A tyrosine in a loop marks one end of our site, and a methionine and a phenylalanine lie farther along. They belong to NatE, an N-terminal methionine acetyltransferase from bdelloid rotifers.

Target: MIEISHNLNYPLYHLEDVLFPLFEKYYTNDSLRVTIESANHIWCAYENDKCVGCVLITDIGSYGGLYVLLFGVRKSEQRRGIGTYLLENIIKWSRKHGYMFIYLHTAYDNEDAIRLYEKVGFQKEFHQSEYTKQLPQCESDVLPMMLFI

Starting helical minibinder: EESAEEIIEKFEDGKYSPEEVLDAFERRLERKIESLRKKYEKNSSGDRWNQKLLESFRKRRKRLVEEGDRKGFLRALERIKDFIEFLEELFSQQ

Predicted structure:
């Protein structure tokens, strides 16, 4: 049984064990740790006390929205619906707390992530429009996606 | 024109019903969207963004009224205020 937990007091290695294998070409251990520590909200999926997936989010509350810092499911646990379950819980929580939108970036070639995001209602933002200039920006050629809640 | 803060104050004072507060915010949002559309005419991506935003807001209104949760409603009003202020900043920057 997969249990979703929303907490800030996870042992760091629970998050690192999920995220570092997925993001190691973009992060050192230290830069990943800094990013994890900057999150305002963390959701983890647990199976038998093992963290199998997580989502790190920062509050962009002066704009009424949320930003997804990092999202990952262990490779061995993918295609079990864990990512969908995590995102659906976050969307439900965000709606209950009145947030207007969720914003994120993903690699243009990450087809699995893009399909998952679209499945739960995110839509591609193909250009840096005047409407999105003040939202969190990313340094590389990545695909911004937005979900209006 | 009423500020977002004035709209919320009138709701808290009992001068606006939940529907009246949401009507006021929707009108304010529509005006901001129209101002942005005029400024960026012929930006088809912006027009799609505006349409999705308004559709989402109308669905949000329906949920907020049906739920009847006062604490949740007040939290939603604060987020709507924050978002409208965000749109106002976009307009002021050219």

All structures and effects here come from a prediction model, and real binding may differ. Every mutation is made in the binder, on the best design so far, called the parent sequence.

## Position 83

Does Phe83 to Val leave predicted binding intact? No, it impairs it. From helix 4, the phenylalanine packs against the target's Met100 and Phe101. Valine reaches only Met100, so this hydrophobic patch probably needs the larger side chain.

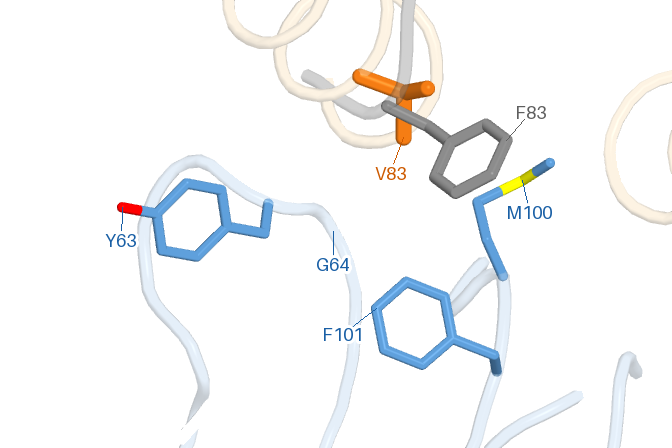
Phe83 to Val near target Met100 and Phe101, with the old side chain gray, the new one orange and target residues blue. Each close-up shows one of several predicted models, with close polar atoms joined by dashes; some don't hold up in repeat predictions, and the text doesn't count them.

## Positions 56, 76 and 83

Do Ser56 to Asn, Ala76 to Glu and Phe83 to Leu disrupt modelled association? Yes, severely: the model finds no reliable complex. The original residues meet the target at Phe148, Gly98 and the Met100 patch, respectively, and we cannot tell which change matters most.

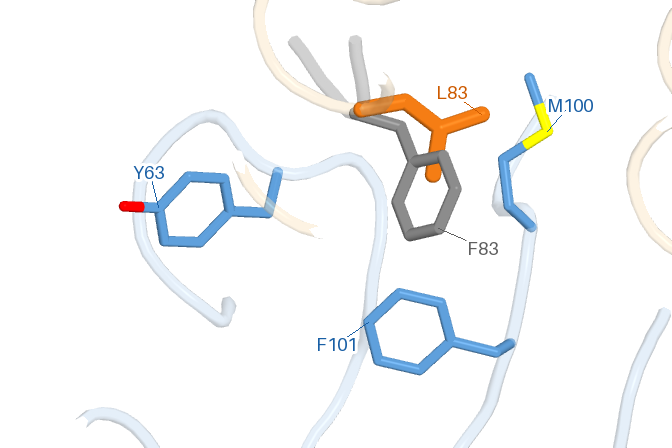
Phe83 to Leu beside target Tyr63, Met100 and Phe101.

## Positions 52, 56 and 86

Is the variant with Lys52 to Glu, Ser56 to Ala and Phe86 to Met predicted to bind better, worse or the same? Better. Glu52 and Ala56, in helix 3, stay against target Phe148, though position 52 loses target Gln123. Flexible Met86 keeps the target's Tyr63 and Leu135 and adds Gln134. Credit cannot be divided, and all three enter the parent sequence.

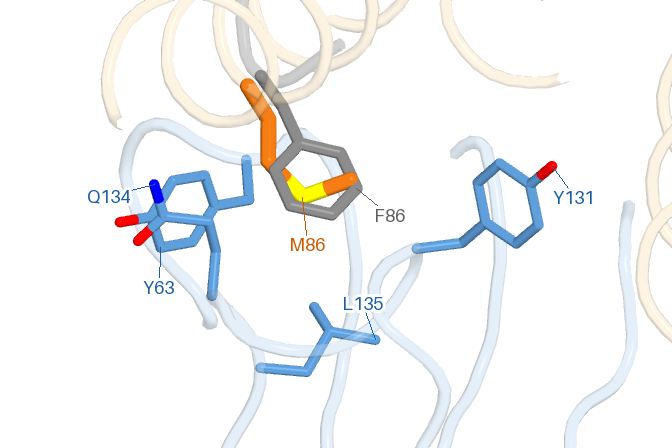
Phe86 to Met among target Tyr63, Gln134 and Leu135.

## Positions 40 and 63

In which direction do Tyr40 to Arg and Arg63 to Phe push predicted binding? Downward. Arg40 gains a salt bridge to target Glu130, and Phe63 removes a like charge beside target Arg95. However, Arg63's hydrogen bond to the backbone of target Ile149 disappears, along with some packing elsewhere, which may outweigh the better charge pairing.

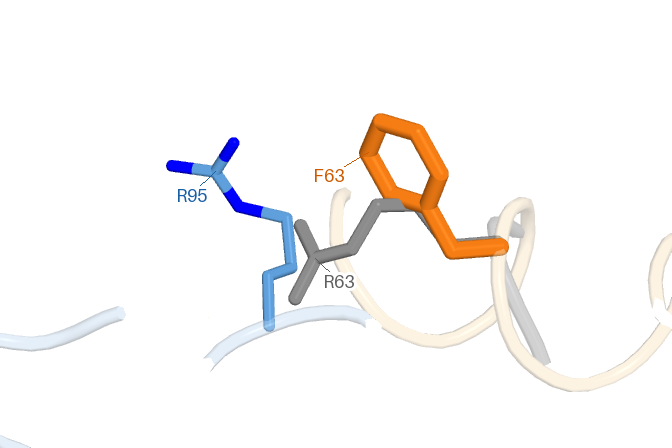
Arg63 to Phe beside target Arg95, with the old binder laid onto the new pose.

## Positions 46 and 57

If we change Gly46 to Met and Phe57 to Ile, is binding expected to suffer? Yes, greatly, with no dependable placement left. These helix 3 residues only graze the target's Tyr131 and Met100, so their contacts explain little. Crowding or altered packing within the binder is possible.

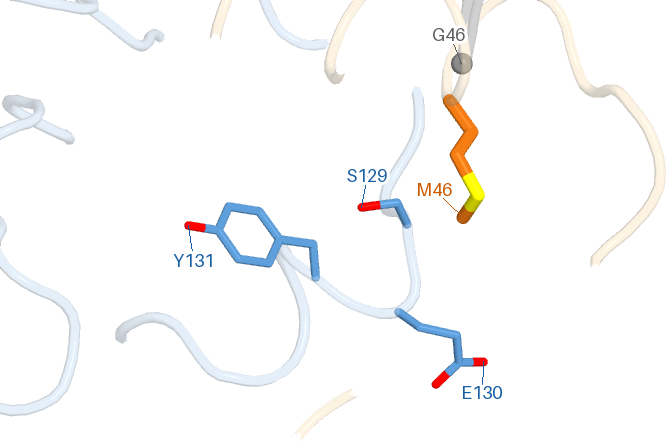
Gly46 to Met near target Ser129, Glu130 and Tyr131.

## Position 36

Does Leu36 to Gly improve computed recognition of the target? No, recognition worsens. The leucine, in helix 2, rests on target Tyr131, while glycine makes no lasting contact. Binder Phe91 now meets that ring, but apparently cannot compensate. Glycine may also loosen the helix.

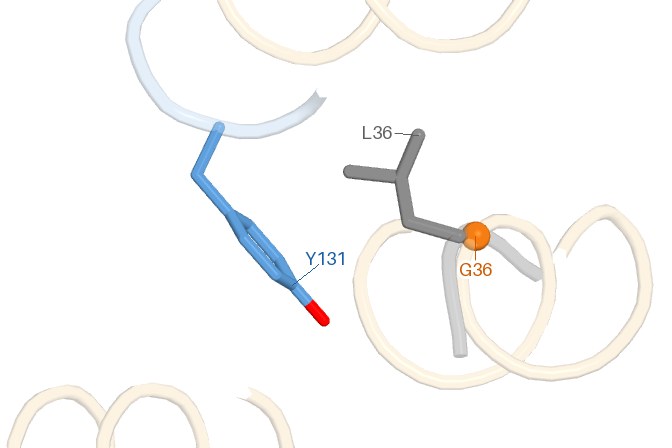
Leu36 to Gly beside target Tyr131.

## Positions 49, 80 and 82

Do Trp49 to Gln, Ile80 to Val and Asp82 to Leu leave predicted binding intact? No, they impair it badly, and the binder's placement becomes uncertain. Trp49 spans the target's Tyr131, Met146 and Phe148, Ile80 covers its Met100, and Asp82 lies on its Ser62 and Tyr63. Losing the broad tryptophan ring is a plausible cause, though it is not isolated.

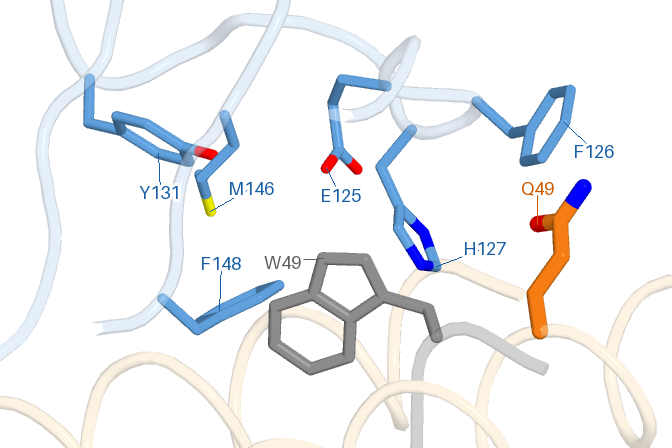
Trp49 to Gln near target Tyr131, Met146 and Phe148.

## Positions 37, 79 and 89

Do Arg37 to Tyr, Arg79 to Phe and Glu89 to Tyr disrupt modelled association? Yes, so much that no credible arrangement emerges. Arg37 and Glu89 scarcely reach the target. Arg79 lies along target Gly64, Gly98 and Tyr99 and hydrogen-bonds to that tyrosine. A phenyl ring cannot make this bond, so position 79 is the leading suspect.

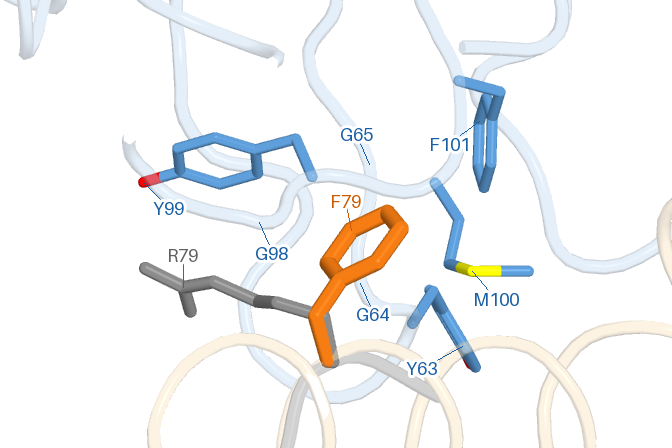
Arg79 to Phe near target Gly64, Gly98 and Tyr99, with the variant laid onto the earlier design's pose.

## Position 76

Is the Ala76 to Arg variant predicted to be better, worse or the same as the parent sequence? Far worse, with no trustworthy complex. Ala76, in helix 4, just brushes target Gly98. A faint contact need not mean spare room: arginine probably crowds this loop and brings positive charge near target Lys96.

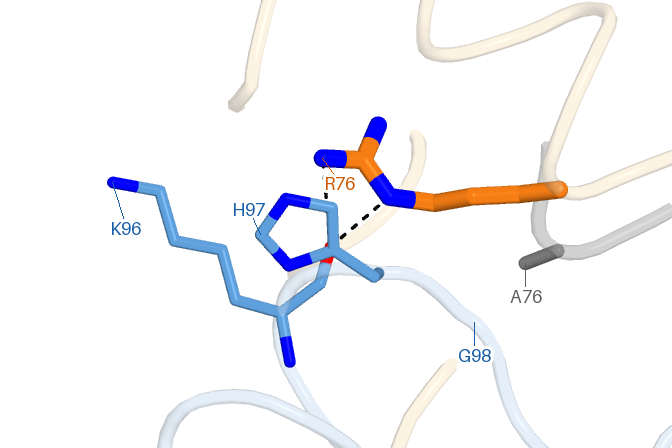
Ala76 to Arg beside target Lys96, His97 and Gly98.

## Positions 46, 60 and 89

Which way do Gly46 to Ser, Arg60 to Gly and Glu89 to Ile push computed binding? Steeply downward, leaving no convincing pose. Gly46 and Glu89 make only marginal contact, whereas Arg60 hydrogen-bonds to the backbone of target Gly98 and Tyr99 and leans on its Met100. Removing that side chain likely costs most, although the other mutations may contribute.

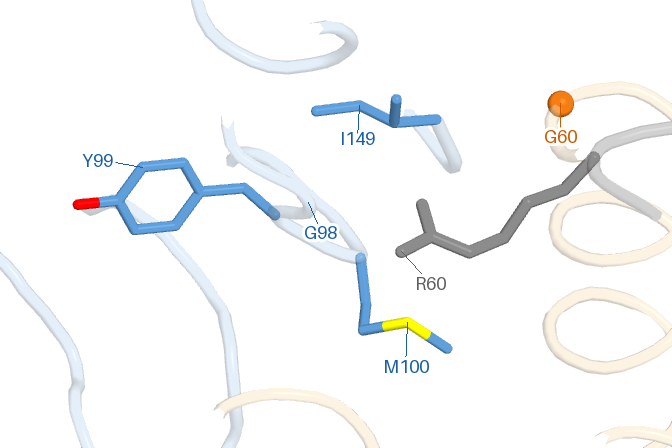
Arg60 to Gly near target Gly98, Tyr99 and Met100.

## Position 82

If we change Asp82 to Val, is binding expected to suffer? Yes, it is. The aspartate, in helix 4, touches target Ser62 and Tyr63, and valine keeps only Ser62. Its branched side chain may fit awkwardly against this turn of the target.

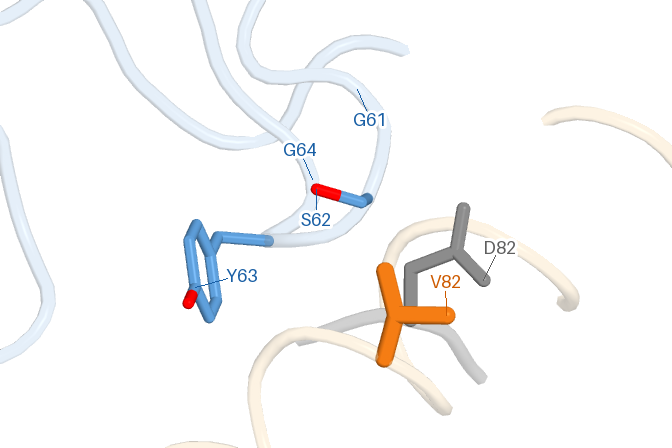
Asp82 to Val beside target Ser62 and Tyr63.

## Position 82 again

Does Asp82 to Gly improve predicted recognition? Yes, recognition improves, and the glycine is carried forward. It only skims the target's Ser62, Tyr63 and Gly64. Valine also removes the charge and fares worse, so the benefit more likely comes from clearing space.

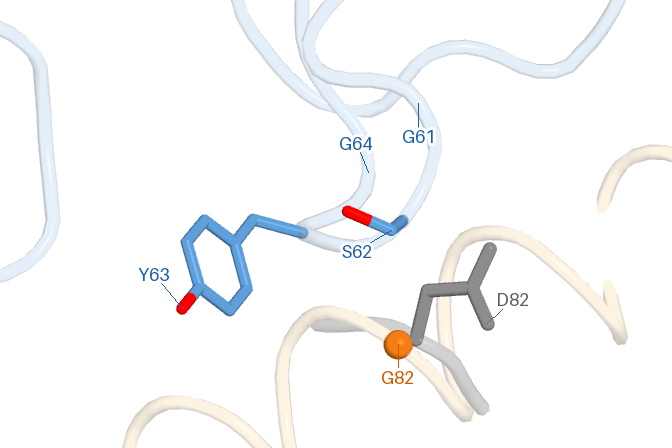
Asp82 to Gly beside target Ser62, Tyr63 and Gly64.

## Positions 60, 72 and 92

Do Arg60 to Lys, Gly72 to Glu and Ser92 to Lys leave modelled binding intact? Yes, and they improve it, so all three are kept. Lys60 preserves the bonds to the backbone of target Gly98 and Tyr99. Glu72 reaches the oppositely charged target Lys96, and binder Phe57 settles against target Met100, either of which could help. Position 92 stays clear of the interface.

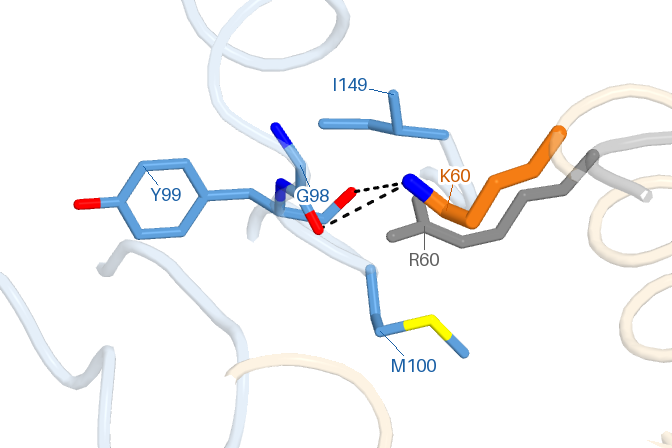
Arg60 to Lys near target Gly98, Tyr99 and Met100.

## Position 53

Does Leu53 to Ala disrupt predicted association? No, it is about unchanged, and the parent sequence stays. Alanine still touches target Phe148 from helix 3, suggesting that leucine's bulk is dispensable. Elsewhere, new binder contacts with target Tyr131 and Ile149 may offset those lost by Trp49 and Lys60.

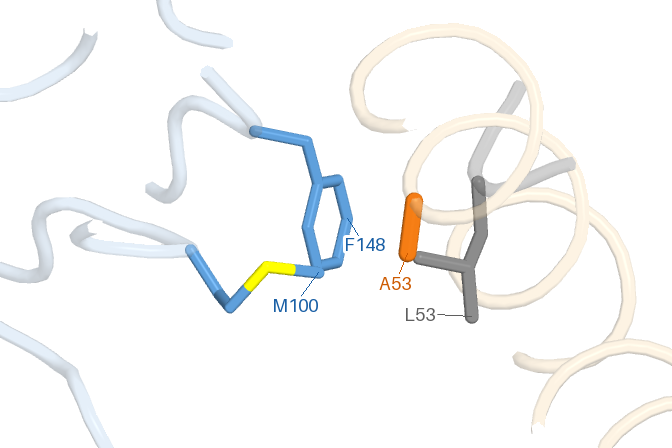
Leu53 to Ala beside target Met100 and Phe148.

## Positions 41, 53 and 76

Is the variant with Glu41 to Leu, Leu53 to Ile and Ala76 to Pro modelled as better, worse or the same? Much worse. Position 41 loses its faint touch on target Tyr131, Ile53 keeps target Phe148, and Pro76 presses on target Gly98. Proline may distort helix 4, where Glu72 loses target Lys96, but its effect is not isolated.

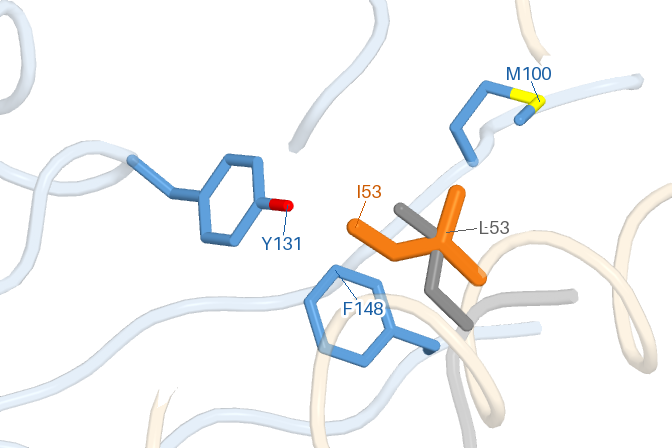
Leu53 to Ile near target Met100, Tyr131 and Phe148.

## Positions 76 and 82

In which direction do Ala76 to Gln and Gly82 to Leu push predicted binding? Sharply downward. Gln76 gains a hydrogen bond to the backbone of target Lys96, and Leu82 packs against target Ser62 and Tyr63. Yet binder Phe57, Glu72 and Arg79 each lose a contact. Added bulk probably displaces the binder, consistent with earlier variants at both positions.

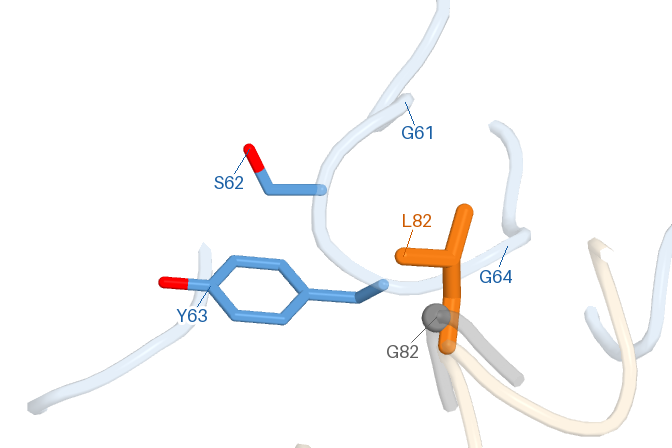
Gly82 to Leu beside target Ser62, Tyr63 and Gly64.

## Positions 43 and 75

If we change Asn43 to Asp and Arg75 to Phe, is binding expected to suffer? No, it is predicted to improve, and both are kept. Asn43, in a loop, has no stable partner, while Asp43 hydrogen-bonds to the target's Ser129 and Glu130 backbone and touches its Tyr131. Phe75 lies against target His97, which arginine hardly reaches. Either the polar bonds or the ring packing could account for the gain.

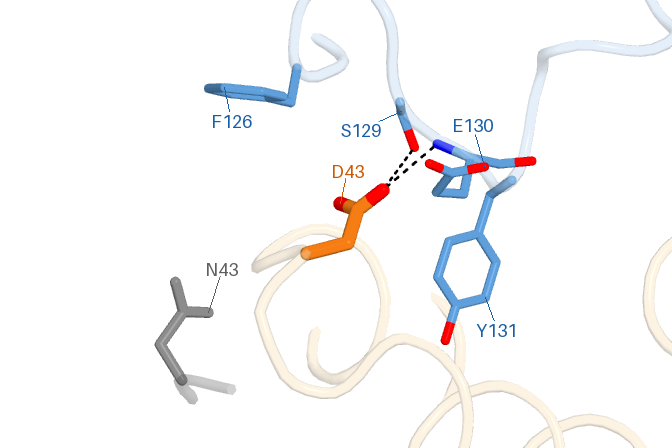
Asn43 to Asp near target Ser129, Glu130 and Tyr131, with the old binder laid onto the new pose.

## Positions 40 and 86

Do Tyr40 to Phe and Met86 to Leu improve computed recognition? No, it stays about level, and neither is kept. Without the hydroxyl, Phe40 loses a hydrogen bond to target Lys133 but adds packing against target Tyr131. Leu86 extends beyond the target's Tyr63 to its Phe101, Gln134 and Leu135. Gains and losses may cancel.

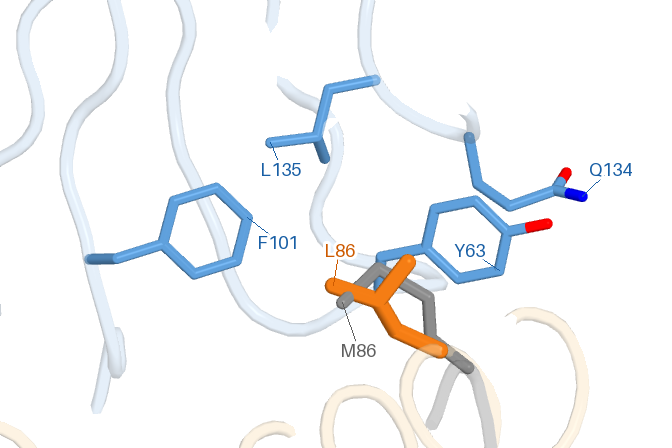
Met86 to Leu among target Tyr63, Phe101, Gln134 and Leu135.

## What the target wants

The best design carries Asp43, Glu52, Ala56, Lys60, Glu72, Phe75, Gly82, Met86 and Lys92. Its interface is confidently modelled, and it is predicted to bind far better than the starting design.

Final sequence: EESAEEIIEKFEDGKYSPEEVLDAFERRLERKIESLRKKYEKDSSGDRWNQELLEAFRKKRKRLVEEGDRKEFLFALERIKGFIEMLEELFKQQ

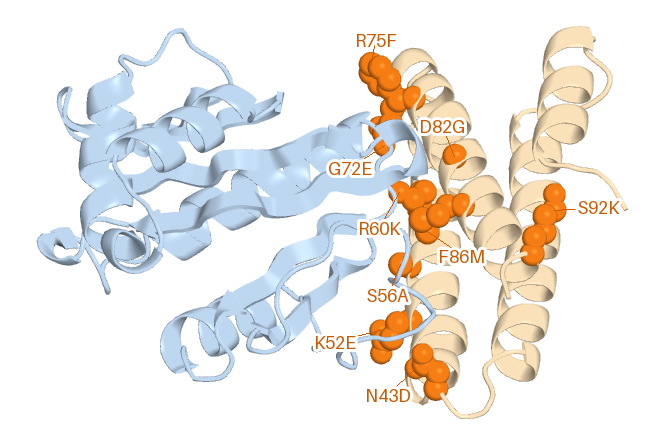
The final complex, with the target pale blue, the binder pale orange and side chains that differ from the start as orange spheres.

The predictions favor hydrophobic cover at three places: binder Leu36 and Trp49 on target Tyr131, Trp49 also on target Met146 and Phe148, and binder Ile80 and Phe83 on target Met100, with Phe83 reaching target Phe101. Single mutations support positions 36 and 83. Position 53 tolerates alanine, and position 86 accepts several nonpolar side chains.

Around these patches, they favor long hydrogen-bond donors at binder positions 60 and 79, facing the target's Gly98–Tyr99 loop. Binder Asp43 by target Ser129, Glu72 by target Lys96 and Phe75 on target His97 also look useful, although each arrives with other mutations.

Finally, they favor keeping the binder small where it approaches closely, with alanine at 76 and glycine at 82. Avoid bulk at those positions and avoid trimming Leu36 or Phe83, even when new contacts appear in exchange.